# Mutating an antibody Fv against Prochlorococcus phosphofructokinase

Target, phosphofructokinase from Prochlorococcus (possibly a single domain): MKIVHLVISGLFAIMLWWQYPVLASEEIEFKTYMNSWNENIEKASRYLKEAEAEFKRGDELQGCVKQRQAAKYGIKGTESLIKAFEISESTSDLSNIQSGLDKWKELRDFC

Starting Fv, numbered sequentially along each chain: VH: QVQLVQSGAEVKKPGASVKVSCKASGYTFTNYSMNWVRQAPGQGLEWMGNIDPSDGRTNYNEKFKNRVTMTRDTSTSTVYMELSSLRSEDTAVYYCARMDYPDVDYWGQGTLVTVSS VL: DIVMTQSPDSLAVSLGERATINCKSSQSRILSKLGPNFLTWYQQKPGQPPKLLIYWTSSRASGVPDRFSGSGSGTDFTLTISSLQAEDVAVYYCQNNLIPPFTFGGGTKVEIK

Predicted complex (target, then binder):
């Protein structure tokens, strides 16, 4: 590659180079947030089942402990999912996911 | 181009084990989970489990939990599914599939495993 | 474990008419109201692997025609083919994608007539 070609190709190469690192970073970030969602929602589901069991047997203190744990992981997971949807540019679904986040916060604060 | 290429058809006796391979190419292998799905003749799809190639962590369908082992080899970008204590009802086409990117999936060609006495 | 129940098991629809396929999840009603509704639809034609049709309940995969739409919330989901074409003869599967296990429905066979 000649230096003259590098100047003209440098503008295109800079644009291409800039796109490649950004695109690769976005893929890694998307996977990271989706993994965070999957891990946290699994924990939230488990604690939510435990909270329901405690409430059913009349132990409100333990029910609330488990419910707060469920909400903690539900919030963290849902925040990660919002980030994943922003990266994928799937903005039409964000209002539904945001509503879910608000409901987890209500669940946390109820106790 | 993303490709998932599976090992060839196998014929097994009841009580044996089978190990099906799935070689991935065209993407960063460790960034995406790999799922295993089977389909008995004339039957529906059955999710068997998945593996995260980055650390080897697995999730198994409870139906198979005591008989299935999923592994990977990051140096060859290959995942493996081993099913032990085979029965005639394990006769199926076994698929590997990458399902965790939002608007596209990739499936292997399928591997027929026949279990016959 | 999560059970996905599809209905009907098979469906015969005239060309150009609407086909409607239902999928119901056994997932906890509380969790289904607190999380997003992640349901996936697959199309499988004879002798082929399944093909992604709808992801995240209502988003069409690349190359999927506009006549395919997904809807639903909570535990109740629907795949609609607004105007059935001959090439739409297939078995359709729903799949739970919210939490493992990622269980498939039993399938719905769609036929002409």
């Amino acid at each position: 590659m000649k230096i003259v070609h590098l100047v003209i190709s440098g503008l295109f190469a800079i644009m291409l180079w800039w796109q490649y690192p950004v695109l690769a970073s976005e893929e890694i970030e998307f996977k990271t947030y989706m993994n965070s969602w999957n891990e946290n929602i699994e924990k939230a589901s488990r604690y939510l089942k435990e909270a329901e069991a405690e409430f059913k047997r009349g132990d409100e203190l333990q029910g609330c402990v488990k419910q707060r744990q469920a909400a903690k992981y539900g919030i963290k997971g849902t925040e990660s999912l919002i980030k994943a949807f922003e990266i994928s540019e799937s903005t039409s679904d964000l209002s539904n996911i945001q509503s879910g986040l608000d409901k987890w916060k209500e669940l946390r604060d109820f106790c | 181009q993303v490709q998932l290429v599976q090992s060839g058809a196998e014929v097994k006796k009841p009580g044996a084990s089978v190990k099906v391979s799935c070689k991935a190419s065209g993407y960063t292998f460790t960034n995406y989970s790999m799922n295993w799905v089977r389909q008995a003749p004339g039957q529906g799809l059955e999710w068997m489990g998945n593996i995260d190639p980055s650390d080897g962590r697995t999730n198994y369908n409870e139906k198979f939990k005591n008989r299935v082992t999923m592994t990977r080899d990051t140096s060859t970008s290959t995942v493996y599914m081993e099913l032990s204590s085979l029965r005639s009802e394990d006769t199926a086409v076994y698929y590997c599939a990458r399902m965790d990117y939002p608007d596209v999936d990739y499936w292997g060609q399928g591997t027929l495993v026949t279990v016959s006495s | 474990d999560i059970v996905m129940t599809q209905s009907p098991d098979s469906l015969a629809v005239s060309l150009g008419e609407r086909a409607t396929i239902n999928c119901k999840s056994s997932q906890s009603r509380i969790l289904s109201k607190l999380g997003p509704n992640f349901l996936t639809w697959y199309q499988q034609k004879p002798g082929q692997p399944p093909k992604l049709l709808i992801y995240w309940t209502s988003s069409r995969a690349s190359g999927v025609p506009d006549r395919f739409s997904g809807s639903g919330s909570g535990t109740d989901f629907t795949l609609t083919i607004s105007s059935l074409q001959a090439e739409d003869v297939a078995v359709y599967y729903c799949q739970n994608n919210l939490i493992p296990p990622f269980t498939f429905g039993g399938g719905t066979k769609v036929e002409i007539k």

All structures and changes in binding described here come from computation, not experiment.

## VL S28H + VL S59R

What happens when serines in CDR-L1 and CDR-L2 become histidine and arginine? The starting design, our first parent, has no reliable pose on the target, so its residues have no contacts to compare against.

The pair is predicted to be neutral, and the parent stays. In the candidate, VL H28 hydrogen-bonds to target E52, while VL R59 packs against and hydrogen-bonds to target S90 and forms a salt bridge with D93. Plausible contacts need not bring a gain, perhaps because exposed polar groups interact just as well with water.

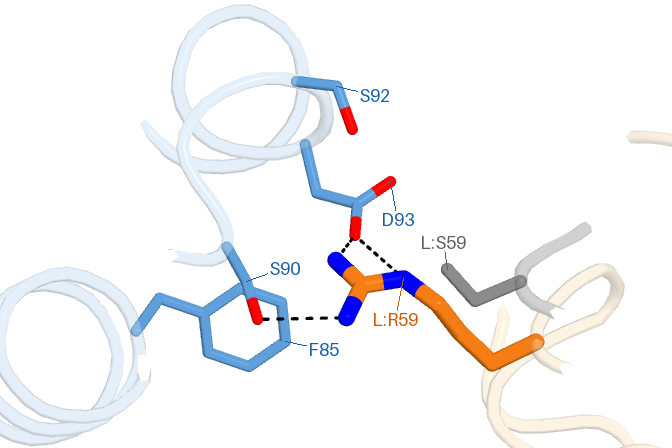
VL S59R near target F85, S90, S92 and D93, with the old side chain in gray, the new one in orange and target residues in blue. In every panel, a dashed line is a polar contact in that particular model; only those that persist from model to model count as bonds in the text.

## VH Y32D + VH Y101I

Can the tyrosines in CDR-H1 and CDR-H3, neither with a known partner, give way to aspartate and isoleucine?

This candidate is predicted to bind more weakly and is dropped. It has no dependable pose either. Losing aromatic surface may matter, but the cost cannot be assigned to one mutation.

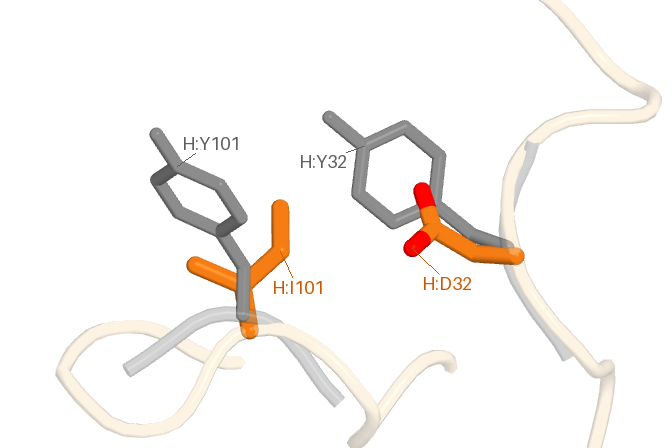
VH Y32D + VH Y101I, with the old binder overlaid on the new pose and no target residue near enough to draw.

## VL L98P

What does proline do in place of this CDR-L3 leucine, whose contacts in the parent are undefined?

The mutation is expected to hurt, so leucine stays. The candidate's placement is uncertain and offers no explanation, although proline generally restricts a loop's backbone and has less reach than leucine.

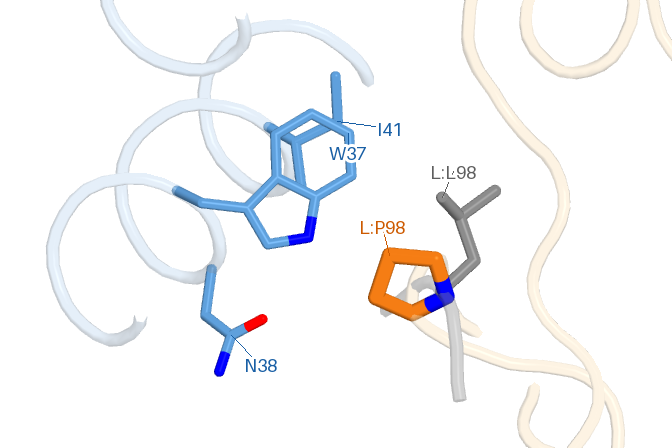
VL L98P beside target W37, N38 and I41.

## VH Y101E + VL P36E

How do glutamates fare in CDR-H3 and CDR-L1, replacing a tyrosine and a proline with no established contacts?

Together they are predicted to be deleterious and are discarded. No convincing pose emerges. Both trade a ring for a flexible, charged side chain, which could be costly at a nonpolar surface, but their effects cannot be separated.

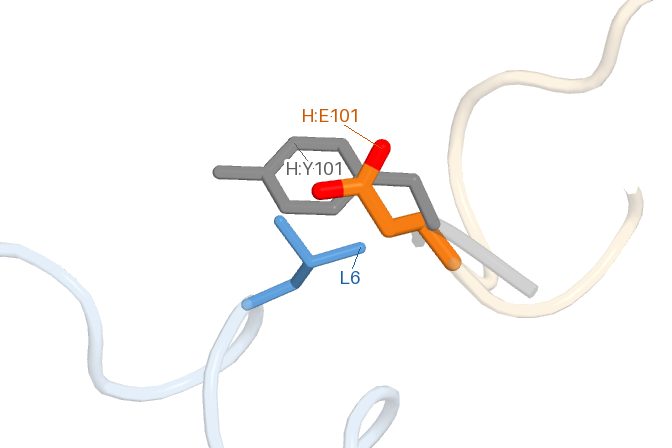
VH Y101E near target L6, with the old binder overlaid on the new pose.

## VL S59D

Does a negative charge suit this CDR-L2 position, where the parent's serine has no assigned partner?

Predicted binding is about the same, and the parent is kept. VL D59 hydrogen-bonds to target S92. Since arginine here was also part of a neutral candidate, the position seems fairly indifferent to charge.

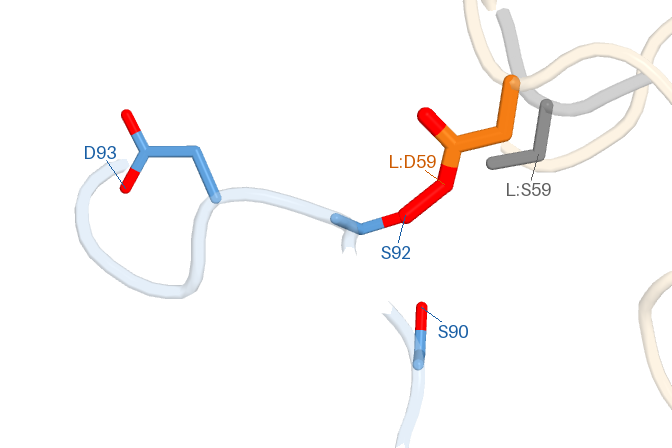
VL S59D beside target S90, S92 and D93.

## VL L34Q

Can polar glutamine stand in for a similarly sized CDR-L1 leucine whose contacts are still unresolved?

Weaker binding is predicted, and the mutation is left behind. The candidate does not settle into a clear pose, so a need for nonpolar character here is only a guess.

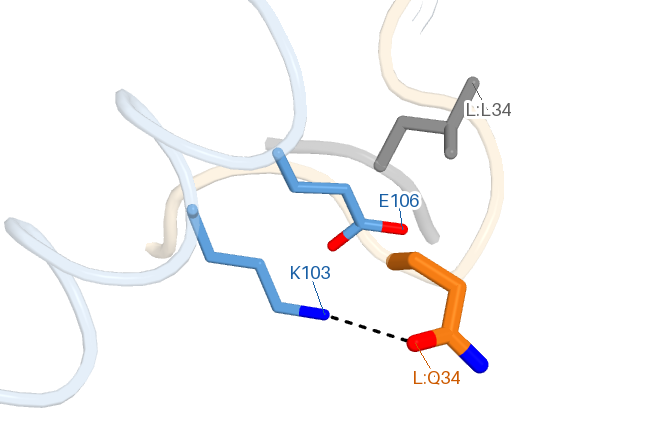
VL L34Q near target K103 and E106, with the old binder overlaid on the new pose.

## VL W56D

What follows when a CDR-L2 tryptophan, also without defined contacts, shrinks to aspartate?

The change is predicted to be deleterious, so tryptophan remains. There is no trustworthy pose to interpret. Replacing a broad aromatic ring with a small charged group may remove useful packing surface.

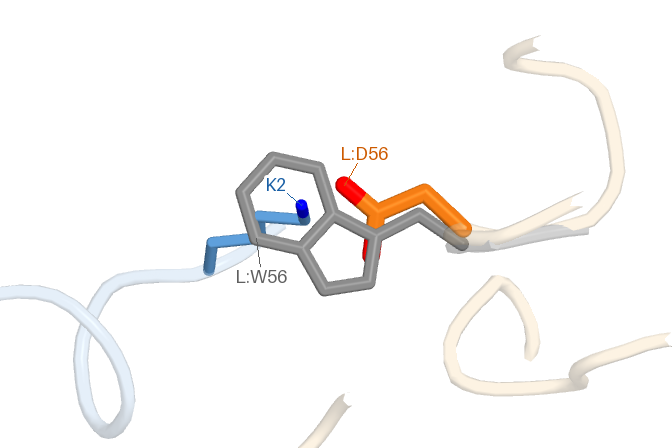
VL W56D near target K2, with the old binder overlaid on the new pose.

## VL K33E

Does reversing a charge in CDR-L1 matter? The parent's lysine has no identifiable partner.

The reversal is predicted to be neutral and is not adopted. VL E33 only grazes target K103. The opposite charges are presumably too loosely paired to contribute much.

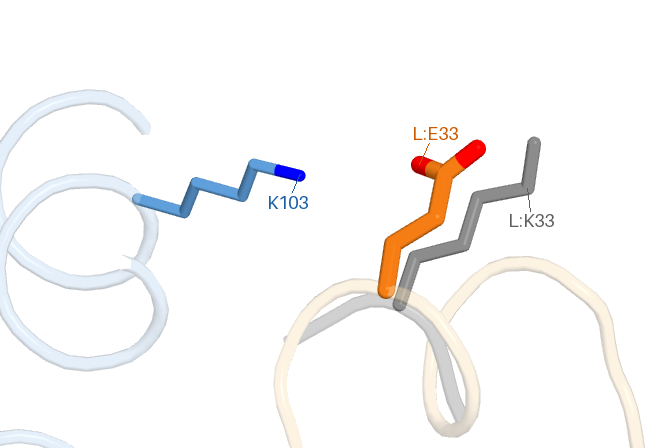
VL K33E beside target K103.

## VH S33H

What does histidine do in place of a small CDR-H1 serine with no known contacts?

It is expected to help, and this candidate becomes the parent. It has a credible pose, with VH H33 packed against target K31 and hydrogen-bonded to N35. The ring probably suits this spot because it offers both a flat face for lysine's aliphatic stem and a nitrogen for asparagine's amide.

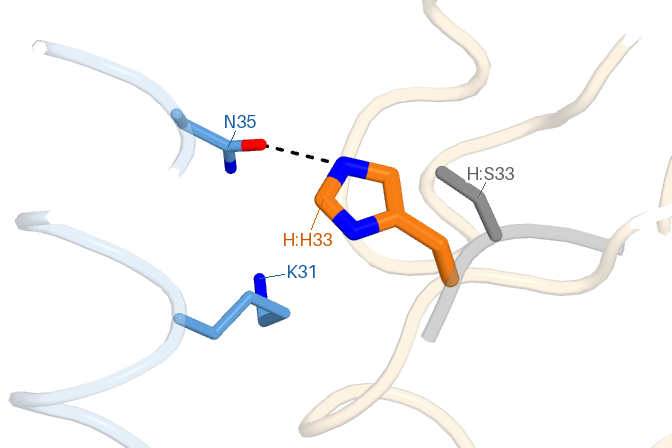
VH S33H beside target K31 and N35.

## VH R57I + VL L34P

What if isoleucine enters CDR-H2 and proline enters CDR-L1? In the new parent, VH R57 forms a salt bridge with target E39. VL L34 packs against target K103 and W104 and makes a backbone hydrogen bond to W104.

The candidate is predicted to bind far more weakly and is rejected. Its pose is no longer reliable. Isoleucine cannot form the salt bridge, and proline may disturb both the packing and the backbone geometry. Either could be responsible, though the earlier VL L34Q result also suggests that the leucine matters.

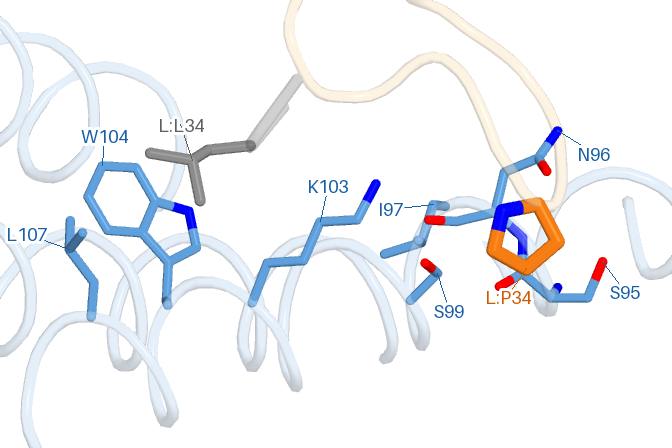
VL L34P near target S95, N96, I97, S99, K103, W104 and L107, with the candidate overlaid on the parent's pose.

## VL S59I

Is there a place for isoleucine at this CDR-L2 serine, which makes no consistent contact with the target?

The mutation is expected to hurt, and serine stays. The pose becomes uncertain, and no lost serine contact explains it. Arginine and aspartate appeared in neutral candidates on the earlier parent, so this site may accept polar groups more readily than a branched hydrophobic one.

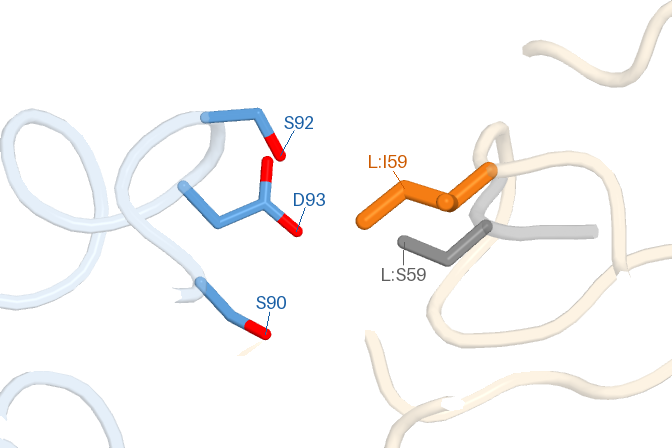
VL S59I beside target S90, S92 and D93.

## VL F102I

Can isoleucine replace a CDR-L3 phenylalanine that only brushes target N38?

A large loss of binding is predicted, so phenylalanine is retained. The candidate lacks a well-defined pose. So slight a contact hardly accounts for this; the ring may instead support the loop or the junction between VH and VL.

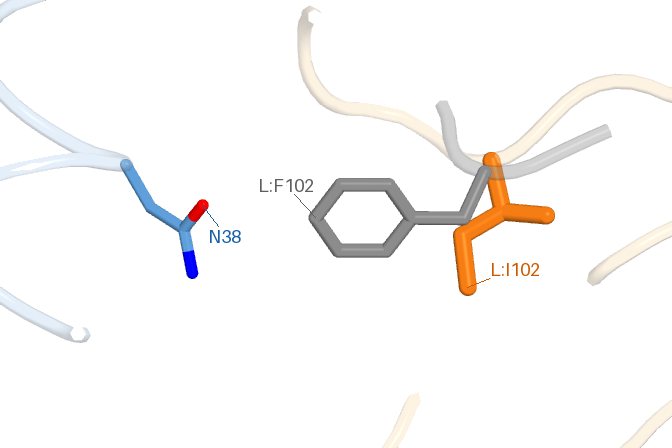
VL F102I beside target N38.

## VL P100R

How does arginine fare in place of a CDR-L3 proline that makes only glancing contact with target E42?

This candidate is predicted to bind far more tightly and takes over as the parent. VL R100 packs against target E42 and forms both a salt bridge and a backbone hydrogen bond with it. Neighboring VL I99 now packs against that glutamate too, while VH D52 loses its hydrogen bond to target N35.

The gain likely comes from matching the glutamate's charge, and perhaps from freeing a backbone NH, which proline lacks.

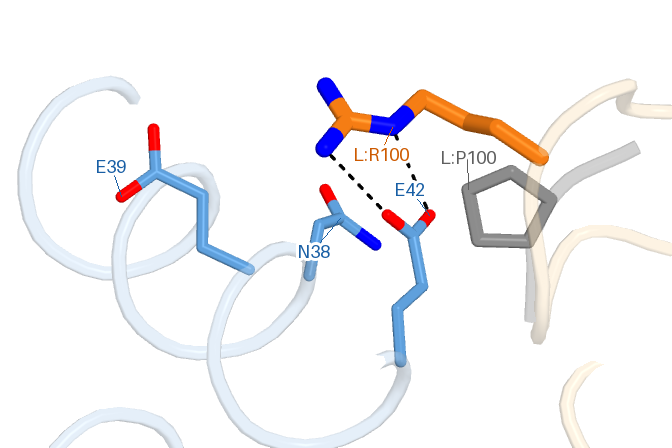
VL P100R beside target N38, E39 and E42.

## VL F38W

What does a larger ring do in CDR-L1, where phenylalanine nestles against target W37, L81 and F85?

Tryptophan is predicted to be deleterious and is not carried forward. VL W38 keeps those partners and adds target M34, but VH P102 loses its packing against target F30. The extra bulk may shift the Fv, gaining contact locally at the expense of fit elsewhere.

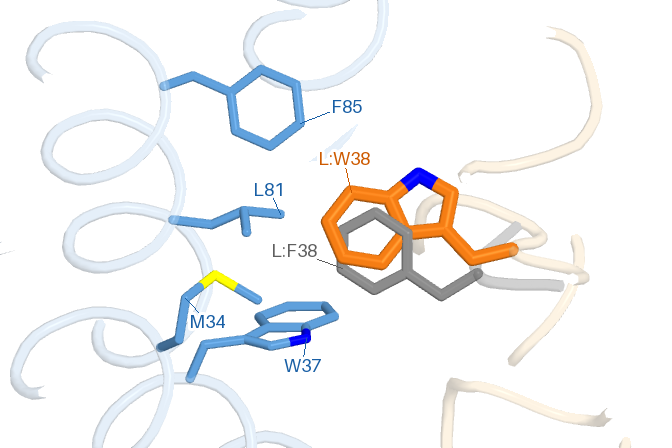
VL F38W beside target M34, W37, L81 and F85.

## VH R57K + VL I99L

Do conservative swaps in CDR-H2 and CDR-L3 make a difference? In the current parent, VH R57 is only marginally in contact with target E39, and VL I99 packs against target I41 and E42.

The pair is predicted to be beneficial, and both mutations are kept. VH K57 forms a salt bridge with target E39, while VL L99 retains isoleucine's partners and also reaches target S45. Each preserves the chemistry and may offer a better-fitting shape, but neither was tested alone.

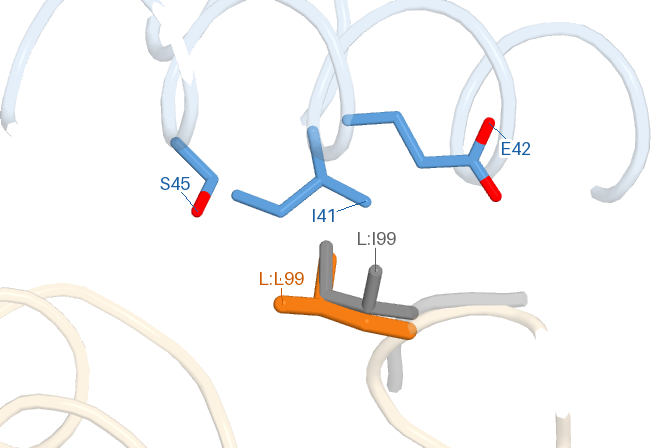
VL I99L beside target I41, E42 and S45.

## The resulting design

The best design overall carries VH S33H + VH R57K + VL I99L + VL P100R. It has a confidently modelled interface and is predicted to bind far more tightly than the start.

Its sequence: VH: QVQLVQSGAEVKKPGASVKVSCKASGYTFTNYHMNWVRQAPGQGLEWMGNIDPSDGKTNYNEKFKNRVTMTRDTSTSTVYMELSSLRSEDTAVYYCARMDYPDVDYWGQGTLVTVSS VL: DIVMTQSPDSLAVSLGERATINCKSSQSRILSKLGPNFLTWYQQKPGQPPKLLIYWTSSRASGVPDRFSGSGSGTDFTLTISSLQAEDVAVYYCQNNLLRPFTFGGGTKVEIK

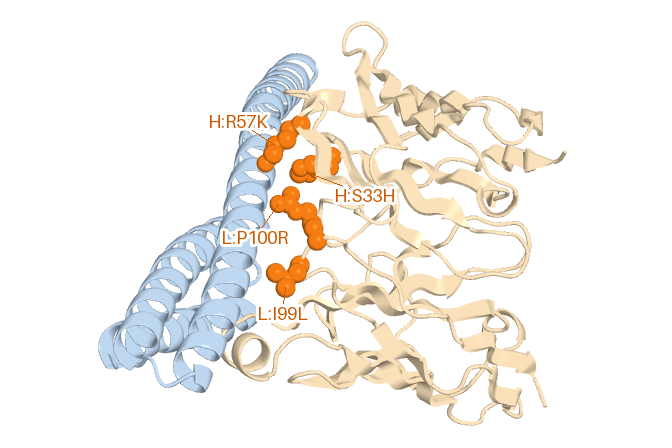
The whole final complex, with the target in pale blue, the binder in pale orange and side chains that differ from the start as orange spheres.

## What this target wants from a binder

The predictions favor hydrophobic VL side chains against a largely helical surface. VL P36, F38 and L98 gather around target W37, with VL F38 also meeting target L81 and F85, and VL W56 resting on F85. VL I30, L31, L34 and L99 extend the packing across target I41, S45, L48 and W104.

They also favor well-placed polar partners alongside. Arginine at VL 100, facing target E42, gives the largest predicted gain. Lysine at VH 57 pairs with target E39, and histidine at VH 33 bridges target K31 and N35. VH T30, D52 and S54 also engage target K31, VH N31 and Y32 hydrogen-bond to target E27, and VH Y101 packs against target F30.

The predictions argue against polar replacements at VL L34 and W56, proline at VL 98, tryptophan at VL 38, and isoleucine at VL 59 or 102. Replacing VH Y32, VH Y101 or VL P36 also looks risky, though these were changed only in pairs. New charges at VL 33 and 59 show no predicted benefit, so a charge appears worthwhile only where it fits closely into the rest of the interface.